The target is a SnoaL-like protein from Geodermatophilus.

Target sequence: MTVSEQHDPVAAYGAAWLATDEQDRRALLARAWAPDGVYCDPLDLVTGREALAAHIAATQASLAGGRVEVTGEPTRHHDSALFHWRITDASGATVLTGLDVVQFDDAGRIRRLTGFFDDAPAAS

Starting minibinder sequence: MRRRLERLLRRIRRLLREQQRKFAALEKKKAETGGSPALREEIESLRGFIDFLKRIIRWLERELRRA

Here is the predicted structure of the unmutated complex.
């Protein structure tokens, strides 16, 4: 594992959703997220690293021991990427899956994320 | 698109009912045992998850009304 793989903004973003320590999450978002980046999904729209960190923490609390995980490998071209994700409950059962489309800035950080829910079946 | 949203709504409603049954069982256990701090915390965490599922359902219901 090289340092360049740890620079992957999608990987750092996914790690921010798994972090339980606020300082670790903030550090991951500083690597992954543009200072004025916009997060948009069907339920919420937030702007900036601080608001996103708060959003992630609030969602983690709502999941009550569940998890939000990036799944599989992102598909990337030019300044865009698409990746899939999965939300599980505390027992590990699938609640929801979907995908995000992201746009990167010139520094390679996510400046816009647009998320979508899908109807994928629960994984065993 | 409409069929997929309806399928997702059915799945989330089913999951919500399952969590509500679990919530009722934990409330009964609390009433029977006096409710330890751990049990009370479990109940409150489950309440949060139920609220999360309800947010998704409300969004789906709005989307289906627009379609």

All structures and binding outcomes described here are computational predictions, and none has been measured.

The first variant combined Phe49Leu and Trp59Gln on the binder's second helix. Phe49 had packed against the target's Leu63, Asp89 and Val95 and made a backbone-to-backbone hydrogen bond with its Ser62, while Trp59 had rested on the target's Pro42, Leu43 and Phe117. Predicted affinity fell sharply relative to the starting design, which remained the running best. Leu49 touched only Val95. Gln59 stayed against Pro42 and Leu43 and hydrogen-bonded to the Pro42 backbone, but it did not reach Phe117. The new bond was probably poor compensation for removing large rings from mostly hydrophobic surfaces.

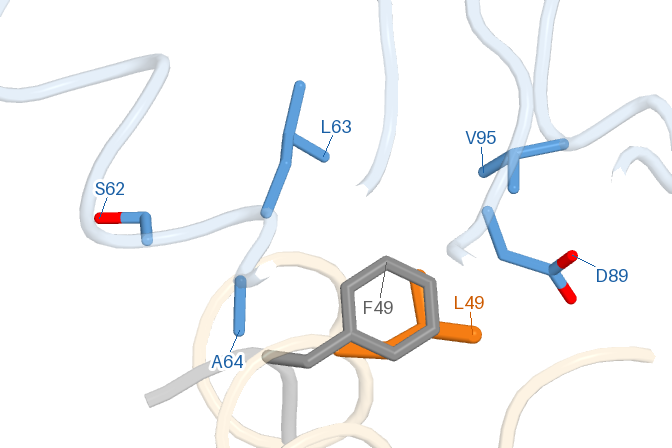
Phe49Leu near the target's Ser62, Leu63, Asp89 and Val95, with the old side chain in gray, the new one in orange and target residues in blue. Each close-up shows one of several predicted models, with close polar atoms joined by dashes; the text goes by what most predictions agree on, which may be fewer bonds.

Phe49Leu was then tested alone, replacing the ring that lay on the target's Leu63, Asp89 and Val95. Predicted affinity was essentially unchanged, and the substitution was not kept. Leu49 preserved the backbone hydrogen bond to Ser62 but lost the packing, while the binder's Phe52 picked up the target's Ile87. Since leucine was tolerated here, the earlier drop probably came from Trp59Gln, by itself or in combination.

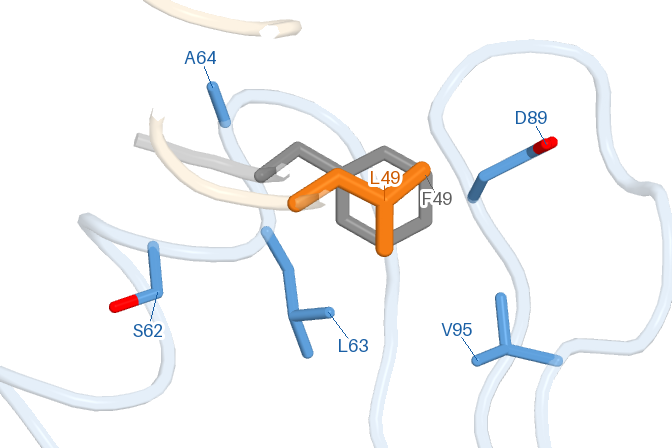
Phe49Leu beside the target's Ser62, Leu63, Ala64, Asp89 and Val95.

Phe49Asn and Trp59Arg put polar side chains in place of the same two rings, one on the target's Leu63 and Val95 and the other on its Pro42, Leu43 and Phe117. This variant badly underperformed the running best in silico. Its position on the target was too uncertain for contacts to be read. A plausible explanation is that an amide and a charged group are costly to bury against such nonpolar patches.

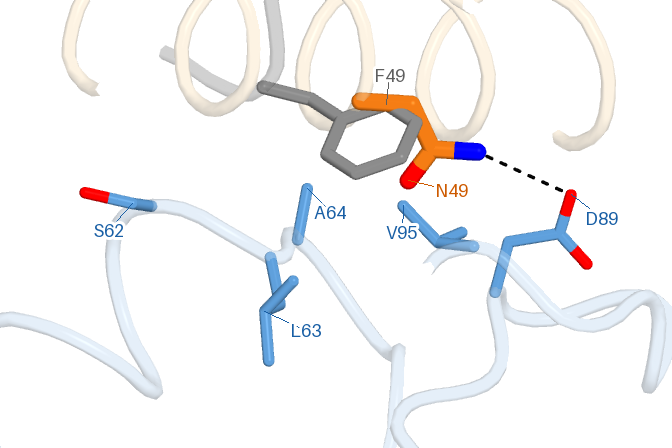
Phe49Asn with the target's Ser62, Leu63, Asp89 and Val95.

Phe52Asn changed a single binder residue, whose ring had packed on the target's Ser62 and Leu63. The result was a steep fall in predicted affinity. Asn52 hydrogen-bonded to Ser62 but no longer covered Leu63. Elsewhere, the binder's Arg11 formed a salt bridge with the target's Asp119 and its Ile56 met the target's Phe117. These gains did not offset the change, suggesting that nonpolar bulk at position 52 mattered more than added polar contacts.

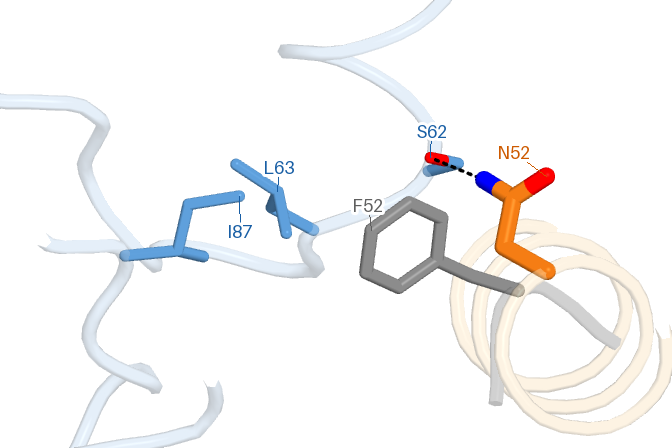
Phe52Asn among the target's Ser62, Leu63 and Ile87.

The next variant carried Leu8Met, Ile12Phe, Phe49Asn and Arg55Met. On the binder's first helix, Leu8 had touched the target's Leu96 and Asp119, and Ile12 had grazed its Val95. On the second, Phe49 had lain on the patch around the target's Leu63, and Arg55 had packed on its Leu43 and formed a salt bridge with its Asp44. Predicted affinity dropped far below that of the running best, and no reliable binding arrangement emerged. Losing both a ring and a salt bridge could account for this, though the four substitutions could not be judged individually.

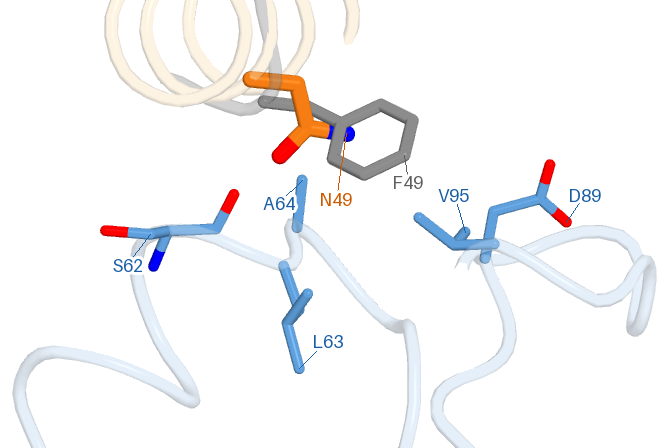
Phe49Asn, laid onto the earlier design's pose, near the target's Ser62, Leu63, Asp89 and Val95.

Arg4Lys was paired with Phe52His. Arg4 had leaned on the target's Asp119, and Phe52 on its Ser62 and Leu63. In silico, the pair underperformed the running best. Lys4 made no lasting contact and His52 touched only Ser62, although the binder's Arg11 again paired with Asp119. Like asparagine, the fairly polar histidine gave up Leu63, which makes it the likelier cause, but a contribution from Lys4 could not be excluded.

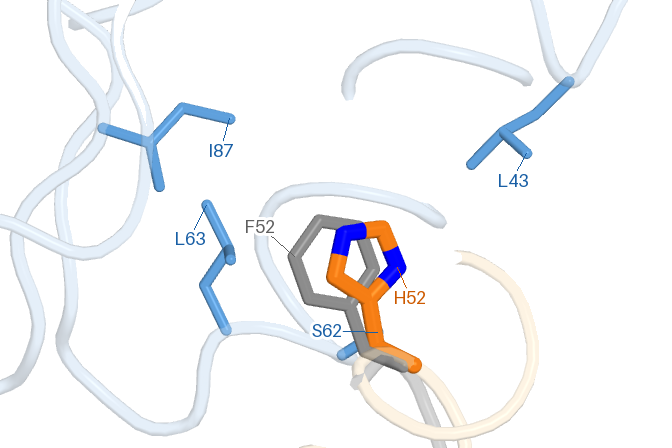
Phe52His beside the target's Leu43, Ser62, Leu63 and Ile87.

Ile12Tyr and Leu15Ile altered two first-helix residues facing the target's Val95, which Ile12 had only brushed and Leu15 had packed against. Predicted affinity fell. Tyr12 packed on Val95 and hydrogen-bonded to its backbone, whereas Ile15 had no persistent contact. The tyrosine may have been awkwardly large, or the β-branched isoleucine less suited to the helix, but the contacts alone did not settle the matter.

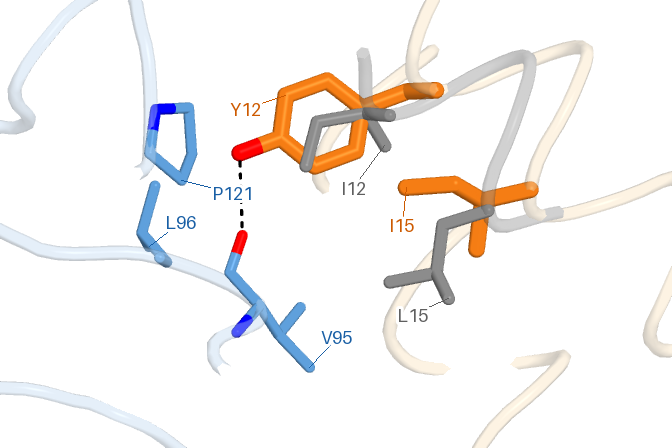
Ile12Tyr and Leu15Ile near the target's Val95, Leu96 and Pro121.

Arg11Asp reversed the charge of a binder residue that had made only glancing contact with the target's Pro121. The variant performed about as well as the running best in silico and was set aside. Asp11 did not engage the target, and the binder's Phe49 lost its contact with the target's Val95. Position 11 apparently contributed little in this design, even with the target's acidic Asp119 nearby.

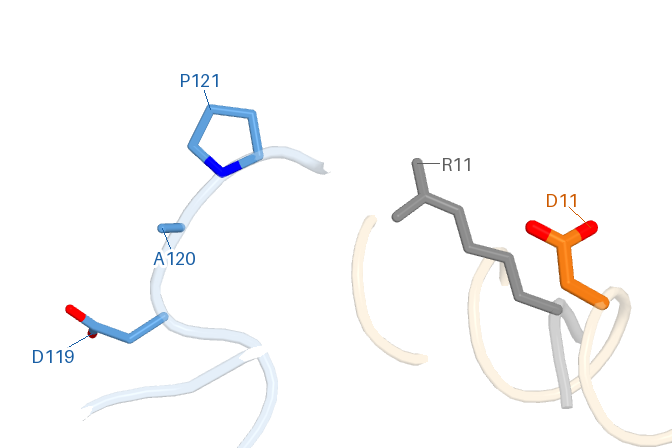
Arg11Asp with the target's Asp119, Ala120 and Pro121.

Leu15Val shortened the binder side chain that packed on the target's Val95. Predicted affinity held steady, so the starting design was still the running best. Val15 no longer reached the target consistently, implying that this contact was dispensable. By extension, the earlier fall with Ile12Tyr and Leu15Ile was probably not just a matter of losing it.

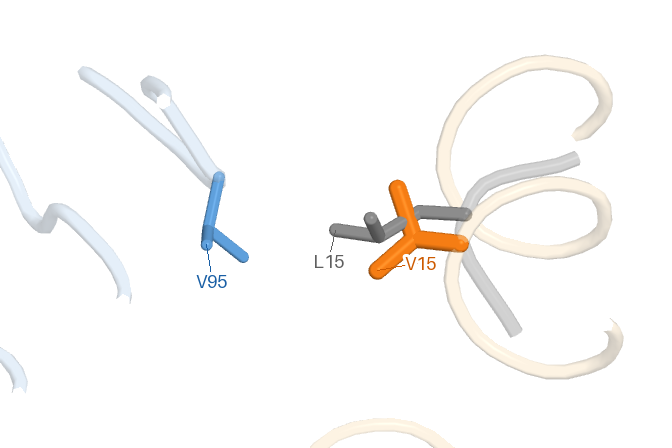
Leu15Val opposite the target's Val95.

Arg4Gln, Leu8Val, Arg11Glu and Ile56Ser came together in one variant. On the target, Arg4 had touched Asp119, Leu8 had touched Leu96 and Asp119, Arg11 had skimmed Pro121, and Ile56 had lain lightly against Leu43 and Leu96. A large fall in predicted affinity followed, and the binder could not be placed with confidence. The set removed positive charge near an acidic loop and shrank two hydrophobic side chains, and either effect may have contributed.

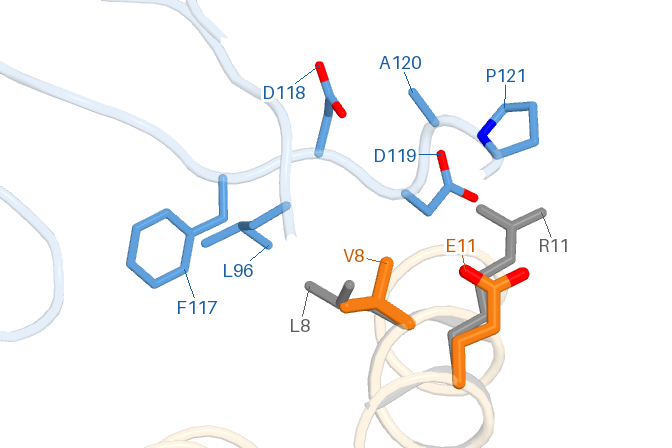
Leu8Val and Arg11Glu, laid onto the earlier design's pose, near the target's Leu96, Phe117, Asp119 and Pro121.

Another variant combined Arg11Tyr, Ile12Val, Phe52Met and Ile56Leu. Of the original residues, only Phe52 had packed firmly, on the target's Ser62 and Leu63, while the others had grazed its Pro121, Val95, Leu43 and Leu96. It underperformed the running best by a wide margin in silico, leaving no trustworthy model of the complex. Loss of the Phe52 ring would fit the earlier results at that position, although the other substitutions may have shared responsibility.

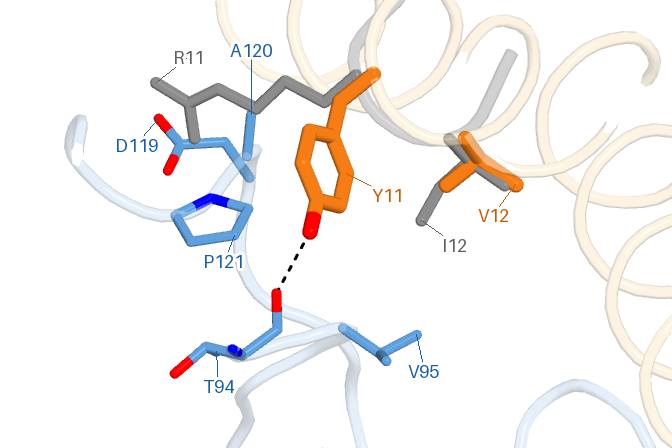
Arg11Tyr and Ile12Val near the target's Thr94, Val95, Asp119 and Pro121.

Leu8Met was next made by itself, at the binder position that had packed on the target's Leu96 and Asp119. Predicted affinity rose, and this variant became the running best. Met8 gave up Leu96 and lay along Phe117, Asp118 and Asp119. The binder's Arg4 also gained a salt bridge with Asp118, and its Arg11 touched the target's Ala120. Methionine is longer than leucine and unbranched, which probably let it follow this stretch of the target and seat the first helix better. Its earlier appearance among four substitutions had revealed none of this benefit.

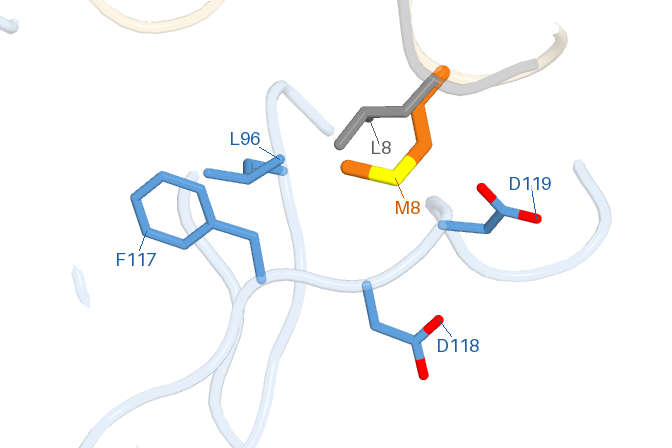
Leu8Met against the target's Leu96, Phe117, Asp118 and Asp119.

With Met8 carried forward, Gly48Leu and Trp59Tyr were introduced. Gly48 had scarcely touched the target's Ser62, and Trp59 had covered its Pro42, Leu43 and Phe117. There was no appreciable change in predicted affinity, and neither substitution was retained. Leu48 packed on Ser62, Tyr59 kept Pro42 and Phe117, and the binder's Ile56 reached Phe117. Meanwhile, the binder's Met8, Arg11 and Phe49 lost the target's Phe117, Ala120 and Asp89, respectively. Gains and losses may have balanced, with tyrosine apparently an adequate stand-in for tryptophan.

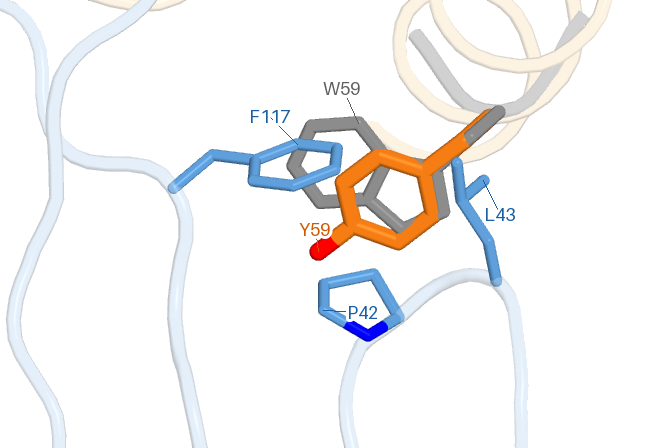
Trp59Tyr beside the target's Pro42, Leu43 and Phe117.

Arg4Gln, Arg7Asp, Phe49His and Ile56Leu were tried as a group. Arg4 and Arg7 had formed salt bridges with the target's Asp118 and Asp119, respectively. Phe49 had sat against the target's Ser62, Leu63, Asp89 and Val95, and Ile56 had brushed its Leu43 and Leu96. Predicted affinity fell heavily, and the binding arrangement became uncertain. Removing both salt bridges and placing a carboxylate opposite an acidic loop was probably unfavorable, and the more polar ring at position 49 may have added to the cost.

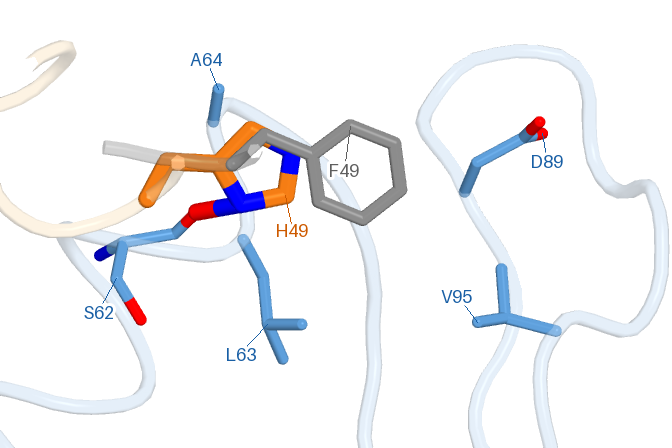
Phe49His near the target's Ser62, Leu63, Asp89 and Val95.

The following variant contained Arg7Lys, Ile12Phe, Leu15Ala and Phe52Val. Arg7 had paired with the target's Asp119, Ile12 and Leu15 had packed on its Val95, and Phe52 on its Leu63. Compared with the running best, it underperformed severely in silico. Phe12 touched Val95 and Leu96, but Lys7 and Ala15 made no stable contacts and Val52 merely grazed Ser62. The binder's Met8 and Phe49 also lost the target's Phe117 and Asp89, respectively. Valine was probably too short to cover Leu63, though the missing salt bridge may have mattered too.

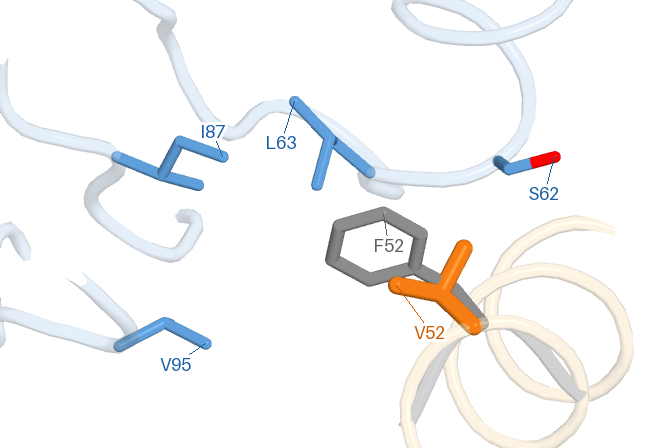
Phe52Val among the target's Ser62, Leu63, Ile87 and Val95.

Ile56Leu and Trp59Phe made two conservative changes on the binder's second helix. Ile56 had lightly touched the target's Leu43 and Leu96, and Trp59 had packed on its Pro42, Leu43 and Phe117. Predicted affinity declined. Phe59 kept the same partners and Leu56 packed on Leu96 and Phe117, but the binder's Met8 lost Phe117 and its Arg11 lost the target's Ala120. Those same losses had accompanied an unchanged outcome with Gly48Leu and Trp59Tyr, so the contacts did not readily explain this decline.

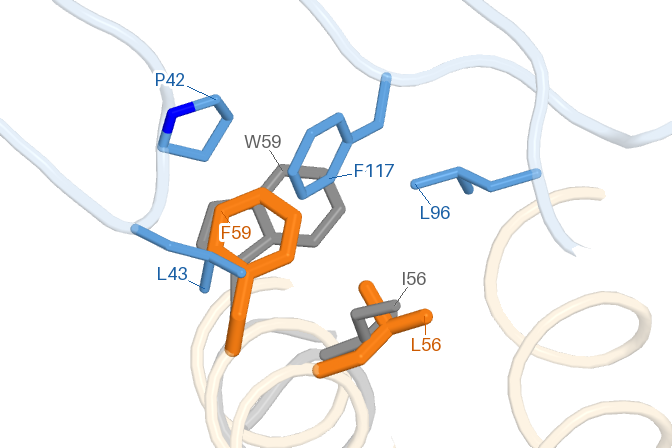
Ile56Leu and Trp59Phe with the target's Pro42, Leu43, Leu96 and Phe117.

Leu15His, Arg40Glu, Gly48Lys and Trp59Tyr formed the next set. Leu15 had packed on the target's Val95, Arg40 had made no regular contact, Gly48 had just reached the target's Ser62, and Trp59 had lain on its Pro42, Leu43 and Phe117. The variant outperformed the running best in silico and replaced it, so all four were carried forward.

His15 kept Val95 and added a hydrogen bond to the backbone of the target's Thr94. Lys48 packed on Ser62, Tyr59 held Pro42 and Phe117, and Glu40 stayed clear of the target. The binder's Phe49 traded Val95 for packing on the target's Ser62 and Ala64, its Ile56 settled on the target's Leu96, and its Arg11 left the target's Ala120. Adding a hydrogen bond while preserving aromatic packing may have helped, but no single substitution could be credited.

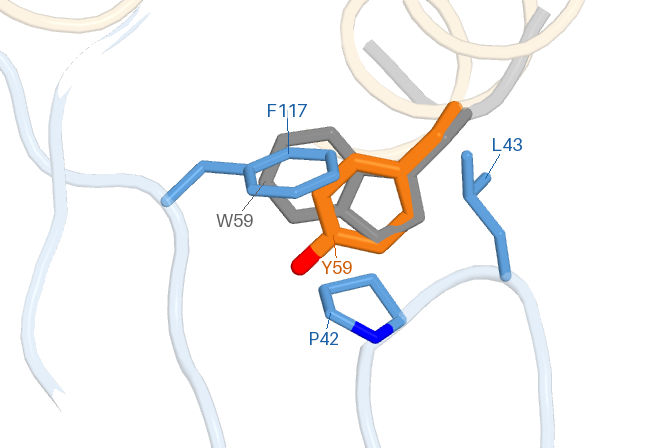
Trp59Tyr against the target's Pro42, Leu43 and Phe117.

Arg4Glu and Arg55His were then applied to this design. Arg4 had formed a salt bridge with the target's Asp118 and packed on its Asp119. Arg55 had a salt bridge with the target's Asp44, and both packed on its Leu43 and hydrogen-bonded to that residue's backbone. Predicted affinity fell, and both substitutions were dropped. Glu4 touched Asp118 and Asp119 and hydrogen-bonded to the Asp119 backbone, but brought its negative charge close to that of Asp118. His55 retained only the Leu43 packing. The binder's Tyr59 gained Leu43, while its Lys48 lost the target's Ser62. Two lost salt bridges and a new repulsion were the likely cause.

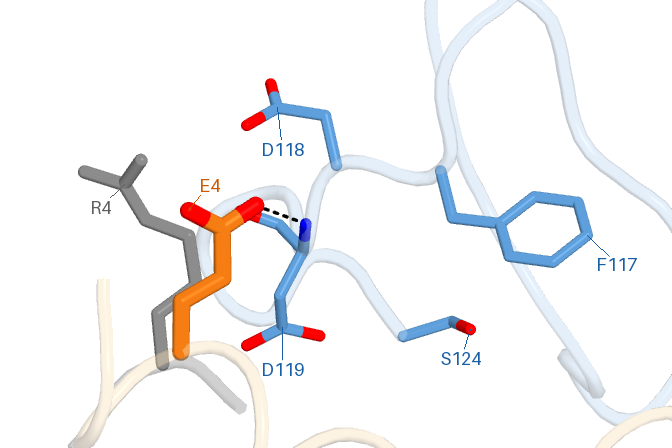
Arg4Glu near the target's Phe117, Asp118, Asp119 and Ser124.

Arg4Lys was combined with Leu46Val. Arg4 had paired with the target's Asp118 and rested on its Asp119, whereas Leu46 had no consistent contact with the target. Predicted affinity rose, making this the running best. Lys4 kept the salt bridge and packed on both aspartates, Val46 remained off the interface, and the binder's Arg11 gained the target's Thr94. Such modest changes did not clearly explain the rise or separate the two substitutions. Lysine had made no lasting contact when paired with Phe52His in the starting design, so its behavior seemed to depend on the surrounding sequence.

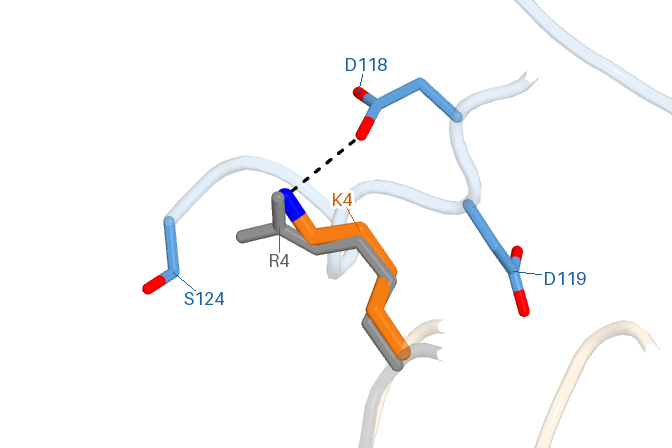
Arg4Lys beside the target's Asp118, Asp119 and Ser124.

That variant was the best overall. It carried Arg4Lys, Leu8Met, Leu15His, Arg40Glu, Leu46Val, Gly48Lys and Trp59Tyr, had a confidently modelled interface, and far outperformed the starting design in silico.

Final sequence: MRRKLERMLRRIRRHLREQQRKFAALEKKKAETGGSPALEEEIESVRKFIDFLKRIIRYLERELRRA

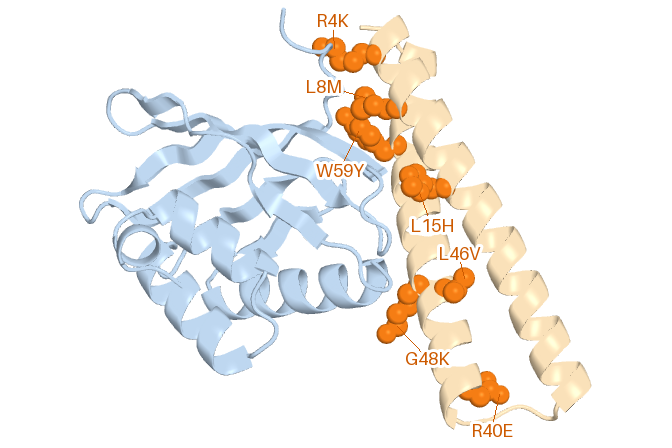
The whole final complex, with the target in pale blue, the binder in pale orange and the side chains that differ from the start as orange spheres.

Taken together, the predictions favored a binder whose second helix covered the target's hydrophobic patches. Phenylalanine at binder position 52, over the target's Leu63, had the clearest support, since every variant that replaced it lost predicted affinity. At position 59, tryptophan or tyrosine suited the target's Pro42 and Phe117. Position 49 accepted phenylalanine or leucine, with its backbone bonded to the target's Ser62. Isoleucine was retained at positions 12 and 56, near the target's Val95 and Leu96, although replacements there were never tested alone.

On the first helix, the predictions favored methionine at position 8, along the target's Phe117, Asp118 and Asp119. Position 15 was more permissive, with histidine offering a hydrogen bond to the backbone of the target's Thr94. Positive charges complemented the target's aspartates: lysine or arginine at position 4 for Asp118, arginine at 7 for Asp119, and arginine at 55 for Asp44.

The predictions argued against small or polar side chains at binder position 52. Less directly, because these substitutions came in groups, they disfavored asparagine or histidine at 49, glutamine or arginine at 59, and acidic residues at 4 or 7. They also gave no support to trading hydrophobic packing for a new hydrogen bond.